The target is ribonuclease VapC9, from Archaea.

Target sequence: MKKILLDANFLLLPFESKLDLFGEIERIVGEPHSFFTTKSVKLELERFADLKNKKAVAAGCALSYLLPKIALIEDAGYADDSLFALAKKEKFIVCTNDAGLRSRLRAEKIPTIIMRNHKLALL

Starting nanobody, numbered sequentially along the chain: QVQLQESGGGLVQAGGSLRLSCAASGSTSSIVFTGWYRQAPGKQRELLASIISNGNIKYADSVKDRFTISRDNAKNTVYLQINSLKPEDTAVYYCNSYTYTPESPLTEYWGQGTQVTVSS

In silico complex, binder last:
């Protein structure tokens, strides 16, 4: 059972671009899997939803339509640090486009899903 | 394709109330967000209140104790009740919606606006 850990910006992608997020991850992973995010990521989305722009609309949609379909892991601190710590402790595939987090994950040889040119890729 | 039409504006005395309506037509089942904005002359357009399709509502701090947003799904209409009106509430009020489907990301639509004028 593969464990897929989603950052805040990945949860916005279905609403900001033409992307079937869960379907594309299923295609790329190709084996049984479960989706996860963290409380700190949820809090980040809640802060986005308080903004006065298109990102706020996307965050509200993510909170309402995506979060109920994925498992929520209790954590503390900043979202990127917590996602990294979880991925070091357990076998997660991490979904992120953040350059800093990607660099840290690569250094630990943790598999990462990114979005490039409107498509998802497993690194 | 969504079309939005605002109504319910007009001239009202300070302290009065109006109910603005935003009627949606077209592909209304794909609407995921509706927001009410206003723009006074020489000012930036500001978001006042919003409702997403699951019913979650948000208000700007400046209006949250005087304005109430609501939705009638059978009529595809979103309302803004605006109470205790002040001359500084004078503006054109606009309805905005976003649509979403798995095949189409968020797409923005605006109505033409309805004038609210509050006299002292």
């Amino acid at each position: 059972m593969k464990k897929i850990l989603l950052d805040a910006n990945f949860l916005l992608l279905p609403f900001e671009s033409k992307l079937d997020l869960f379907g594309e991850i299923e295609r790329i992973v190709g084996e049984p899997h479960s989706f996860f995010t963290t409380k700190s990521v949820k809090l980040e989305l809640e802060r986005f939803a308080d903004l006065k722009n298109k990102k706020a609309v996307a965050a509200g949609c993510a909170l309402s339509y995506l979060l109920p379909k994925i498992a929520l892991i209790e954590d503390a601190g900043y979202a990127d640090d917590s996602l990294f710590a979880l991925a070091k402790k357990e076998k997660f595939i991490v979904c992120t486009n953040d350059a800093g987090l990607r660099s840290r994950l690569r250094a630990e040889k943790i598999p990462t899903i990114i979005m490039r040119n409107h498509k998802l890729a497993l690194l | 394709q969504v079309q939005l039409q605002e109504s319910g504006g007009g001239l009202v005395q300070a302290g009065g109330s109006l109910r603005l309506s935003c009627a949606a037509s077209g592909s209304t089942s794909s609407i995921v967000f509706t927001g009410w904005y206003r723009q006074a002359p020489g000012k930036q357009r500001e978001l006042l209140a919003s409702i997403i399709s699951n019913g979650n509502i948000k208000y700007a701090d400046s209006v949250k104790d005087r304005f109430t947003i609501s939705r009638d799904n059978a009529k595809n209409t979103v309302y803004l009740q605006i109470n205790s009106l002040k001359p500084e509430d004078t503006a054109v009020y606009y309805c905005n919606s976003y649509t979403y489907t798995p095949e189409s990301p968020l797409t923005e639509y605006w109505g033409q606006g309805t004038q609210v004028t509050v006299s002292s």

All structures and binding effects described here were inferred by computation, not observed in experiments.

## Mutant 1: K58H/Y100W/P102R

In the starting binder, K58 in CDR2 formed a salt bridge with target D50. In CDR3, Y100 lay against target P14 and F15 and hydrogen-bonded to the P14 backbone, while P102 grazed target K18. For the K58H/Y100W/P102R mutant, predicted affinity declined sharply. No reliable bound structure emerged, so contacts could not show which mutation was responsible.

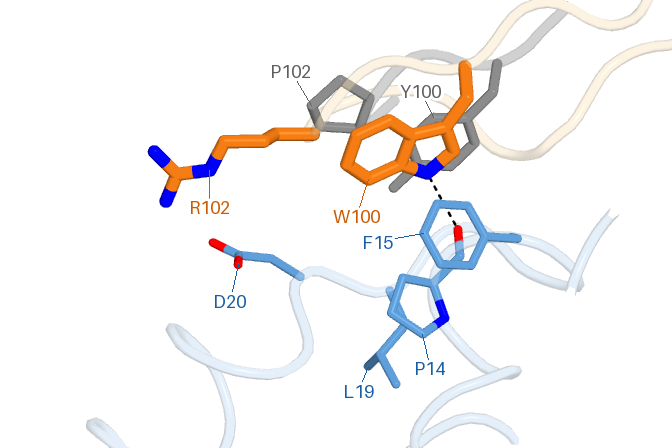
Y100W and P102R near target P14, F15, L19 and D20, with old side chains gray, new ones orange and target residues blue. Each close-up shows one of several predicted models, with close polar atoms joined by dashes; the text follows the consensus of the predictions, so the two can differ.

## Mutant 2: Y98V

Y98V shortened a CDR3 side chain that rested on target K54 and V57. Had it been adopted, the target would have been held far more weakly, according to the prediction. The binder could not be placed with confidence; valine probably lacked the ring's reach and broad surface.

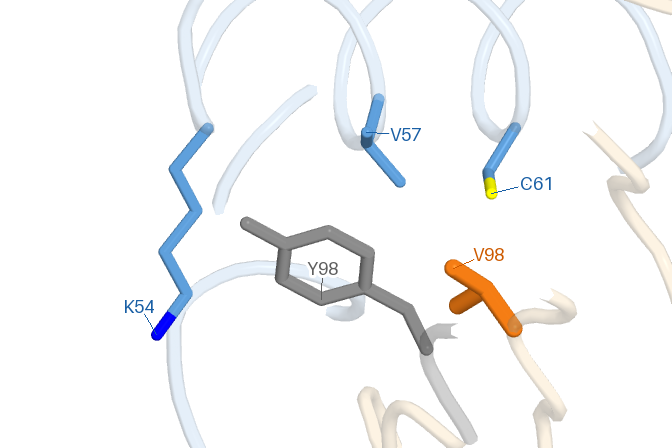
Y98V beside target K54, V57 and C61.

## Mutant 3: K58H

K58H alone replaced the lysine paired with target D50. The computed consequence for complex formation was a large loss. No dependable binding arrangement was found, suggesting that the starting design relied on a salt bridge that a shorter, mostly neutral histidine could not supply.

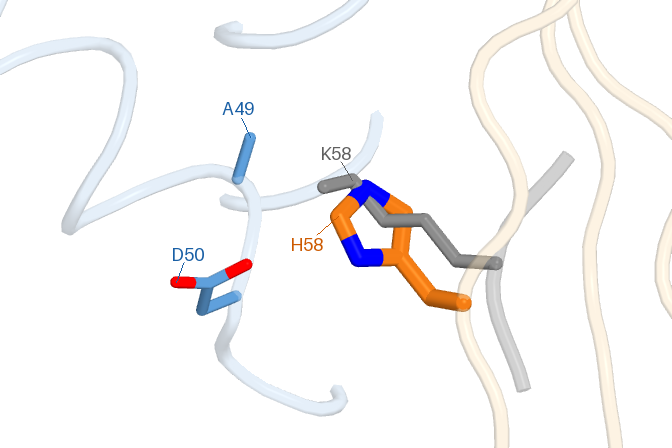
K58H beside target A49 and D50.

## Mutant 4: E103P

E103P replaced a CDR3 glutamate that only brushed target K18. When it was modeled, the stability of the complex was essentially unaffected, and the starting design was retained. Proline settled against target K18, and its backbone hydrogen-bonded to that of target L19. These added contacts did not explain the unchanged result.

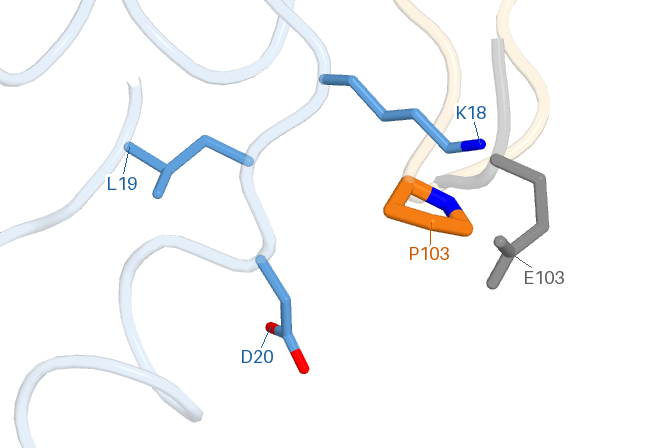
E103P near target K18, L19 and D20.

## Mutant 5: S53I/E103P/S104N

Here E103P came with S53I in CDR2 and S104N in CDR3. S53 had hydrogen-bonded to target Y65, E103 had grazed target K18, and S104 had no steady partner. Predicted affinity improved greatly, making this the best design so far.

I53 packed against target C61 and Y65, P103 made the backbone bond to target L19 and met D20, and N104 skimmed target P14 and K18. Elsewhere, Y100 lost its bond and packing with target P14, and L106 lost its backbone bond to target K54. Isoleucine plausibly suited the largely nonpolar patch on the target helix, but neither S53I nor S104N was tested alone, so the gain belonged to the combination.

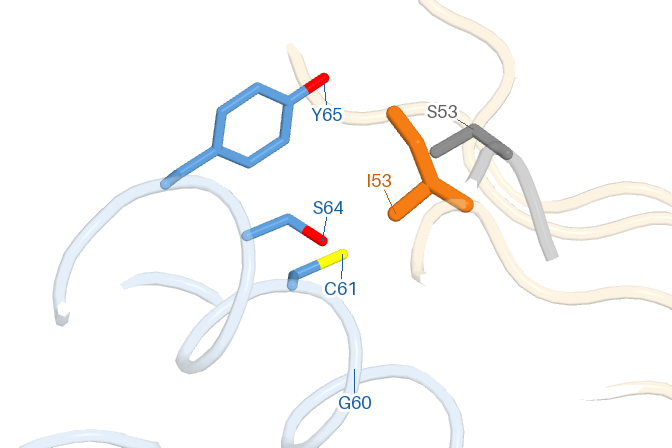
S53I near target G60, C61, S64 and Y65, with the old binder laid onto the new pose.

## Mutant 6: P103A

P103A removed the new proline, which bonded to the target's L19 backbone and touched D20. With this mutation, the target was expected to be held more weakly. Alanine kept only a glancing contact with target K18, although binder I52 and N54 gained contacts with target G60 and S64, respectively. Proline's rigidity probably positioned the loop for backbone pairing, a benefit not evident in the starting design.

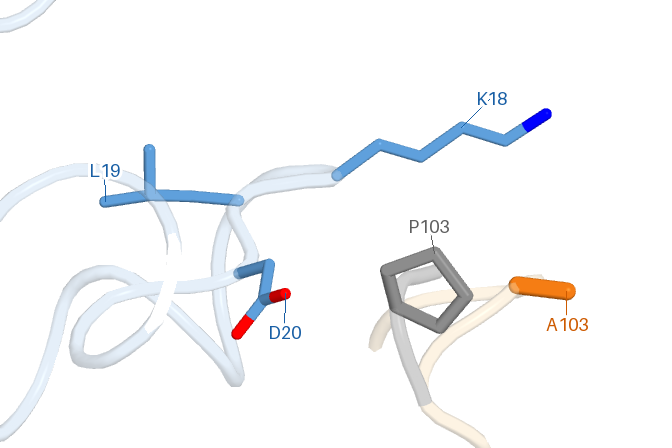
P103A near target K18, L19 and D20.

## Mutant 7: L106F

L106F enlarged a CDR3 leucine that nestled among target F15, K54, V57 and A58 and shared a backbone hydrogen bond with F15. The predicted effect on complex formation was a heavy loss. No trustworthy pose remained, perhaps because the hollow could not accommodate a rigid aromatic ring.

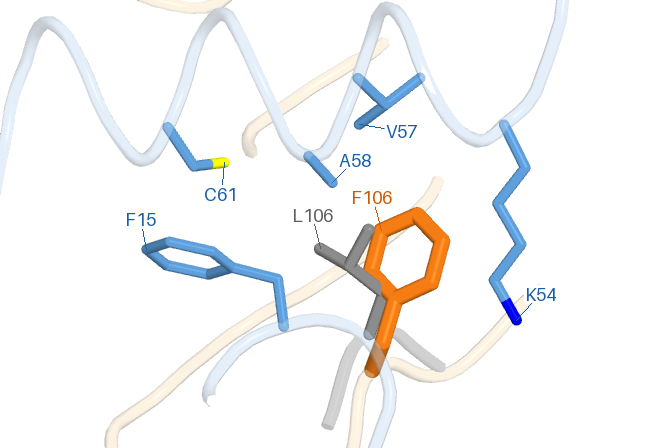
L106F among target F15, K54, V57 and A58, with the mutant laid onto the earlier design's pose.

## Mutant 8: F33W/Y100D/L106F

F33 in CDR1 had touched target V57, Y100 had lain against target F15 and Y65, and L106 had filled its hollow. When F33W/Y100D/L106F was modeled, the complex was severely destabilized, and its geometry was uncertain. L106F had been damaging alone, so any further cost of the larger W33, or of charged D100 beside aromatic residues, could not be separated.

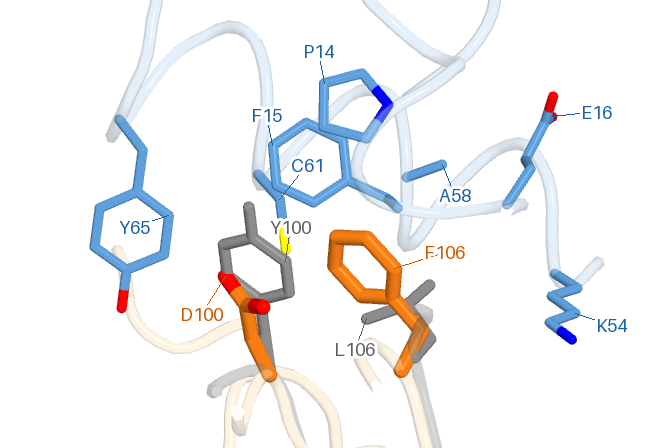
L106F and Y100D near target P14, F15, K54 and Y65, superimposed on the earlier design's pose.

## Mutant 9: Y100W

Y100W enlarged the ring that contacted target F15 and Y65. For this mutant, computed affinity improved, and it became the best design so far. Tryptophan kept both contacts and restored the hydrogen bond to the target's P14 backbone. Its indole probably suited the site by combining a broad aromatic face with an NH donor.

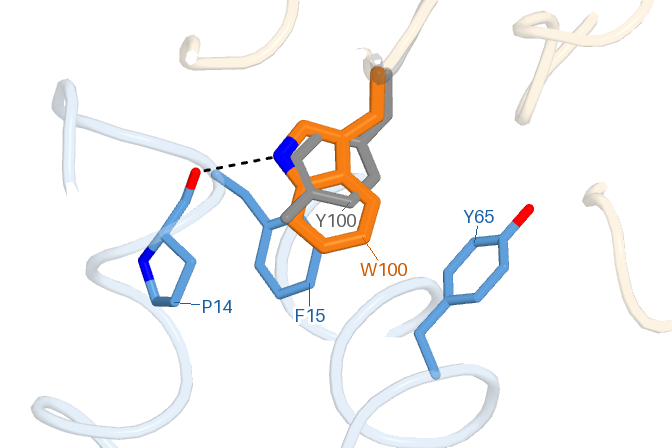
Y100W beside target P14, F15 and Y65.

## Mutant 10: I53N/P103L/P105A

Before these mutations, I53 rested on target Y65, P103 engaged target K18, L19 and D20, and P105 covered target E16, S17 and K18. Had they been adopted, the predicted hold on the target would have been much weaker.

N53 and L103 scarcely reached target Y65 and K18, respectively, and A105 kept only target E16 and S17. W100 traded packing on target Y65 for P14, while N54 gained a bond to target S64. Removing two prolines likely loosened CDR3, though lost nonpolar contact at position 53 may also have mattered.

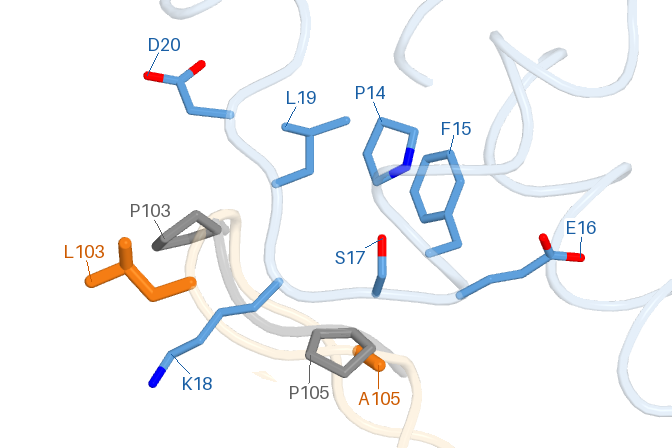
P105A and P103L along target residues P14 to D20.

## Mutant 11: I52S/N54H/P105M

In CDR2, I52 and N54 had lightly touched target G60 and S64, respectively, while P105 in CDR3 lay along target E16 to K18. The modeled consequence of I52S/N54H/P105M was a large loss in complex formation. Without a credible bound structure, the cause stayed unresolved; losing the proline's constraint was one possibility.

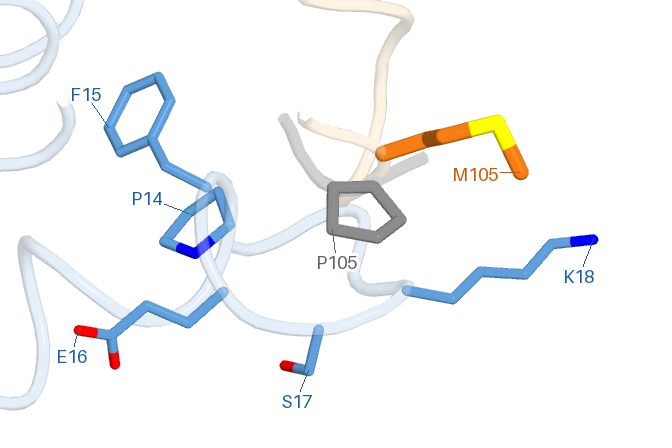
P105M near target E16, S17 and K18, superimposed on the earlier design's pose.

## Mutant 12: S30N/W100Y/P103S

S30 in CDR1 had no steady target contact, W100 engaged target P14, F15 and Y65, and P103 met target K18 to D20. When S30N/W100Y/P103S was modeled, the complex was strongly destabilized.

N30 remained without a partner, Y100 retained only target F15, and S103 just grazed target K18, although N54 gained a backbone bond to target S64. Losing the bonds to the target's P14 and L19 backbones together was a likely cause.

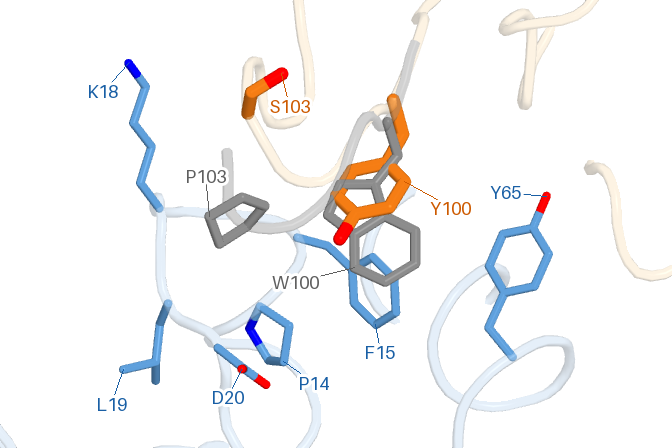
W100Y and P103S near target P14, F15, K18, L19, D20 and Y65.

## Mutant 13: P103D

P103D put an acid where proline touched target K18 and D20 and bonded to the L19 backbone. Predicted affinity declined. Aspartate made only faint contact with target K18, and binder P105 slipped off target E16 and K18, though W100 gained packing on target P14. As with alanine, greater loop flexibility was a plausible reason, possibly compounded by repulsion from target D20.

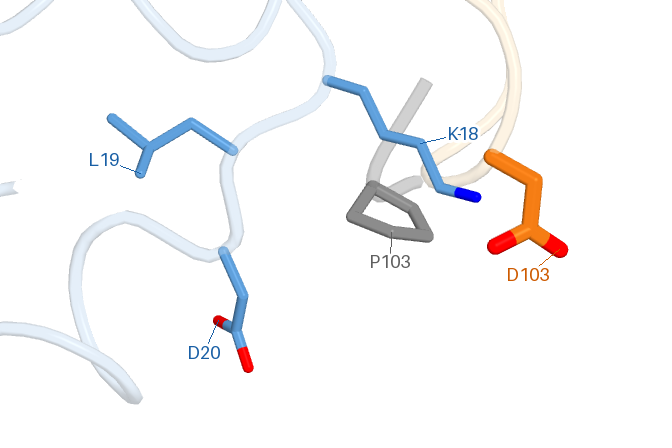
P103D near target K18, L19 and D20.

## Mutant 14: K58H

K58H again replaced the lysine that touched and formed a salt bridge with target D50, now in a binder carrying S53I/Y100W/E103P/S104N. With it, the target was predicted to be held more tightly, and this became the best design so far.

Histidine stayed against target D50 and hydrogen-bonded to the backbones of target A49 and D50. Binder I52 gained contact with target A56 and V57, while I53 moved from target Y65 to C61. The contrast with mutant 3 suggested that the intervening mutations had made the salt bridge dispensable, letting CDR2 reseat around a shorter side chain.

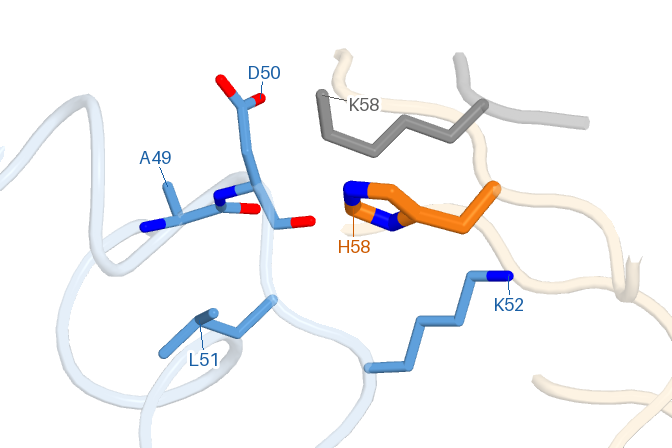
K58H beside target A49, D50, L51 and K52.

## Mutant 15: V32F/N56S/L106K

V32 in CDR1 had packed against target C61 and Y65, N56 in CDR2 had hydrogen-bonded to target D50 and the A49 backbone, and L106 still occupied its hollow. The computed effect of V32F/N56S/L106K on complex formation was a steep loss. No reliable pose was obtained. Burying lysine next to target K54 was probably unfavorable, but none of these mutations was isolated.

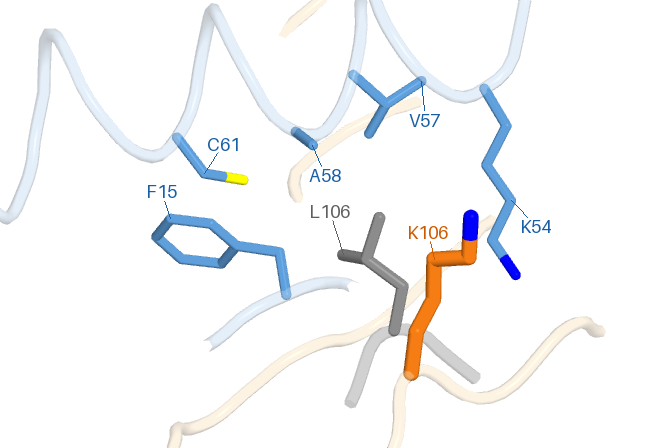
L106K among target F15, K54, V57 and A58, overlaid on the earlier design's pose.

## Mutant 16: W100L

W100L removed the indole that bonded to the target's P14 backbone and lay against F15 and Y65. When it was modeled, the complex was greatly destabilized. Leucine still touched both aromatic residues but lost the hydrogen bond; V32 also lost target Y65, and P103 lost target D20. Ring size and hydrogen bonding probably both mattered, helping to seat neighboring contacts.

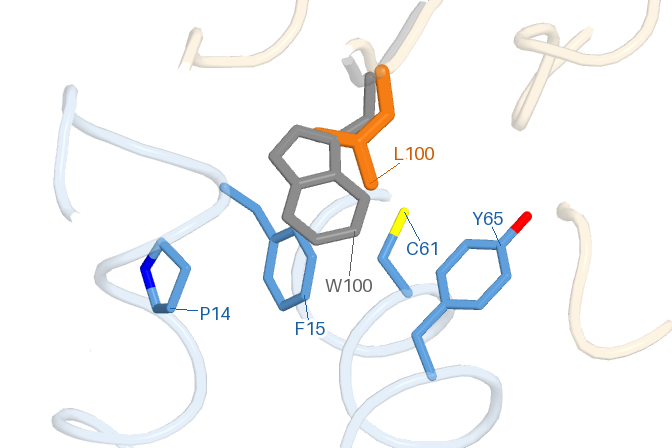
W100L near target P14, F15, C61 and Y65.

## The resulting design

The best design overall carried S53I/K58H/Y100W/E103P/S104N, accumulated from mutants 5, 9 and 14. It was predicted to bind far better than the start, with a confidently modeled interface.

Final sequence: QVQLQESGGGLVQAGGSLRLSCAASGSTSSIVFTGWYRQAPGKQRELLASIIINGNIHYADSVKDRFTISRDNAKNTVYLQINSLKPEDTAVYYCNSYTWTPPNPLTEYWGQGTQVTVSS

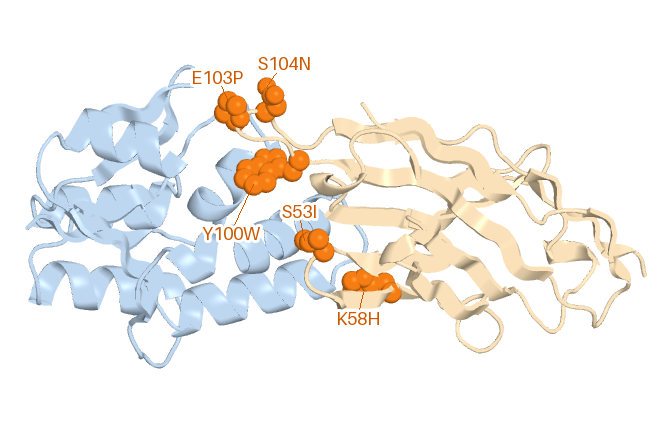
The whole final complex, with the target pale blue, the binder pale orange and side chains differing from the start as orange spheres.

## What the target wanted

The predictions favored a CDR3 that hydrogen-bonded to the target backbone at P14, F15 and L19. Tryptophan was the preferred residue tried at binder position 100, offering aromatic bulk and a donor. Y98 supplied a ring against target K54 and V57, and L106 fitted the adjoining hollow. Proline was favored at 103 once I53 and N104 were present; the case for P105 rested on its contacts and on combined mutations.

Along the target helix, the favored design placed nonpolar V32, F33, I52 and I53, while polar N56 and H58 bonded to target A49 and D50. Of these, only position 58 was varied alone, and its preference depended on context: lysine in the starting binder, histidine in the improved one.

The predictions argued against shrinking binder Y98 or W100 to aliphatic residues, exchanging P103 for a more flexible one, and putting an aromatic ring, or probably a charge, in place of L106.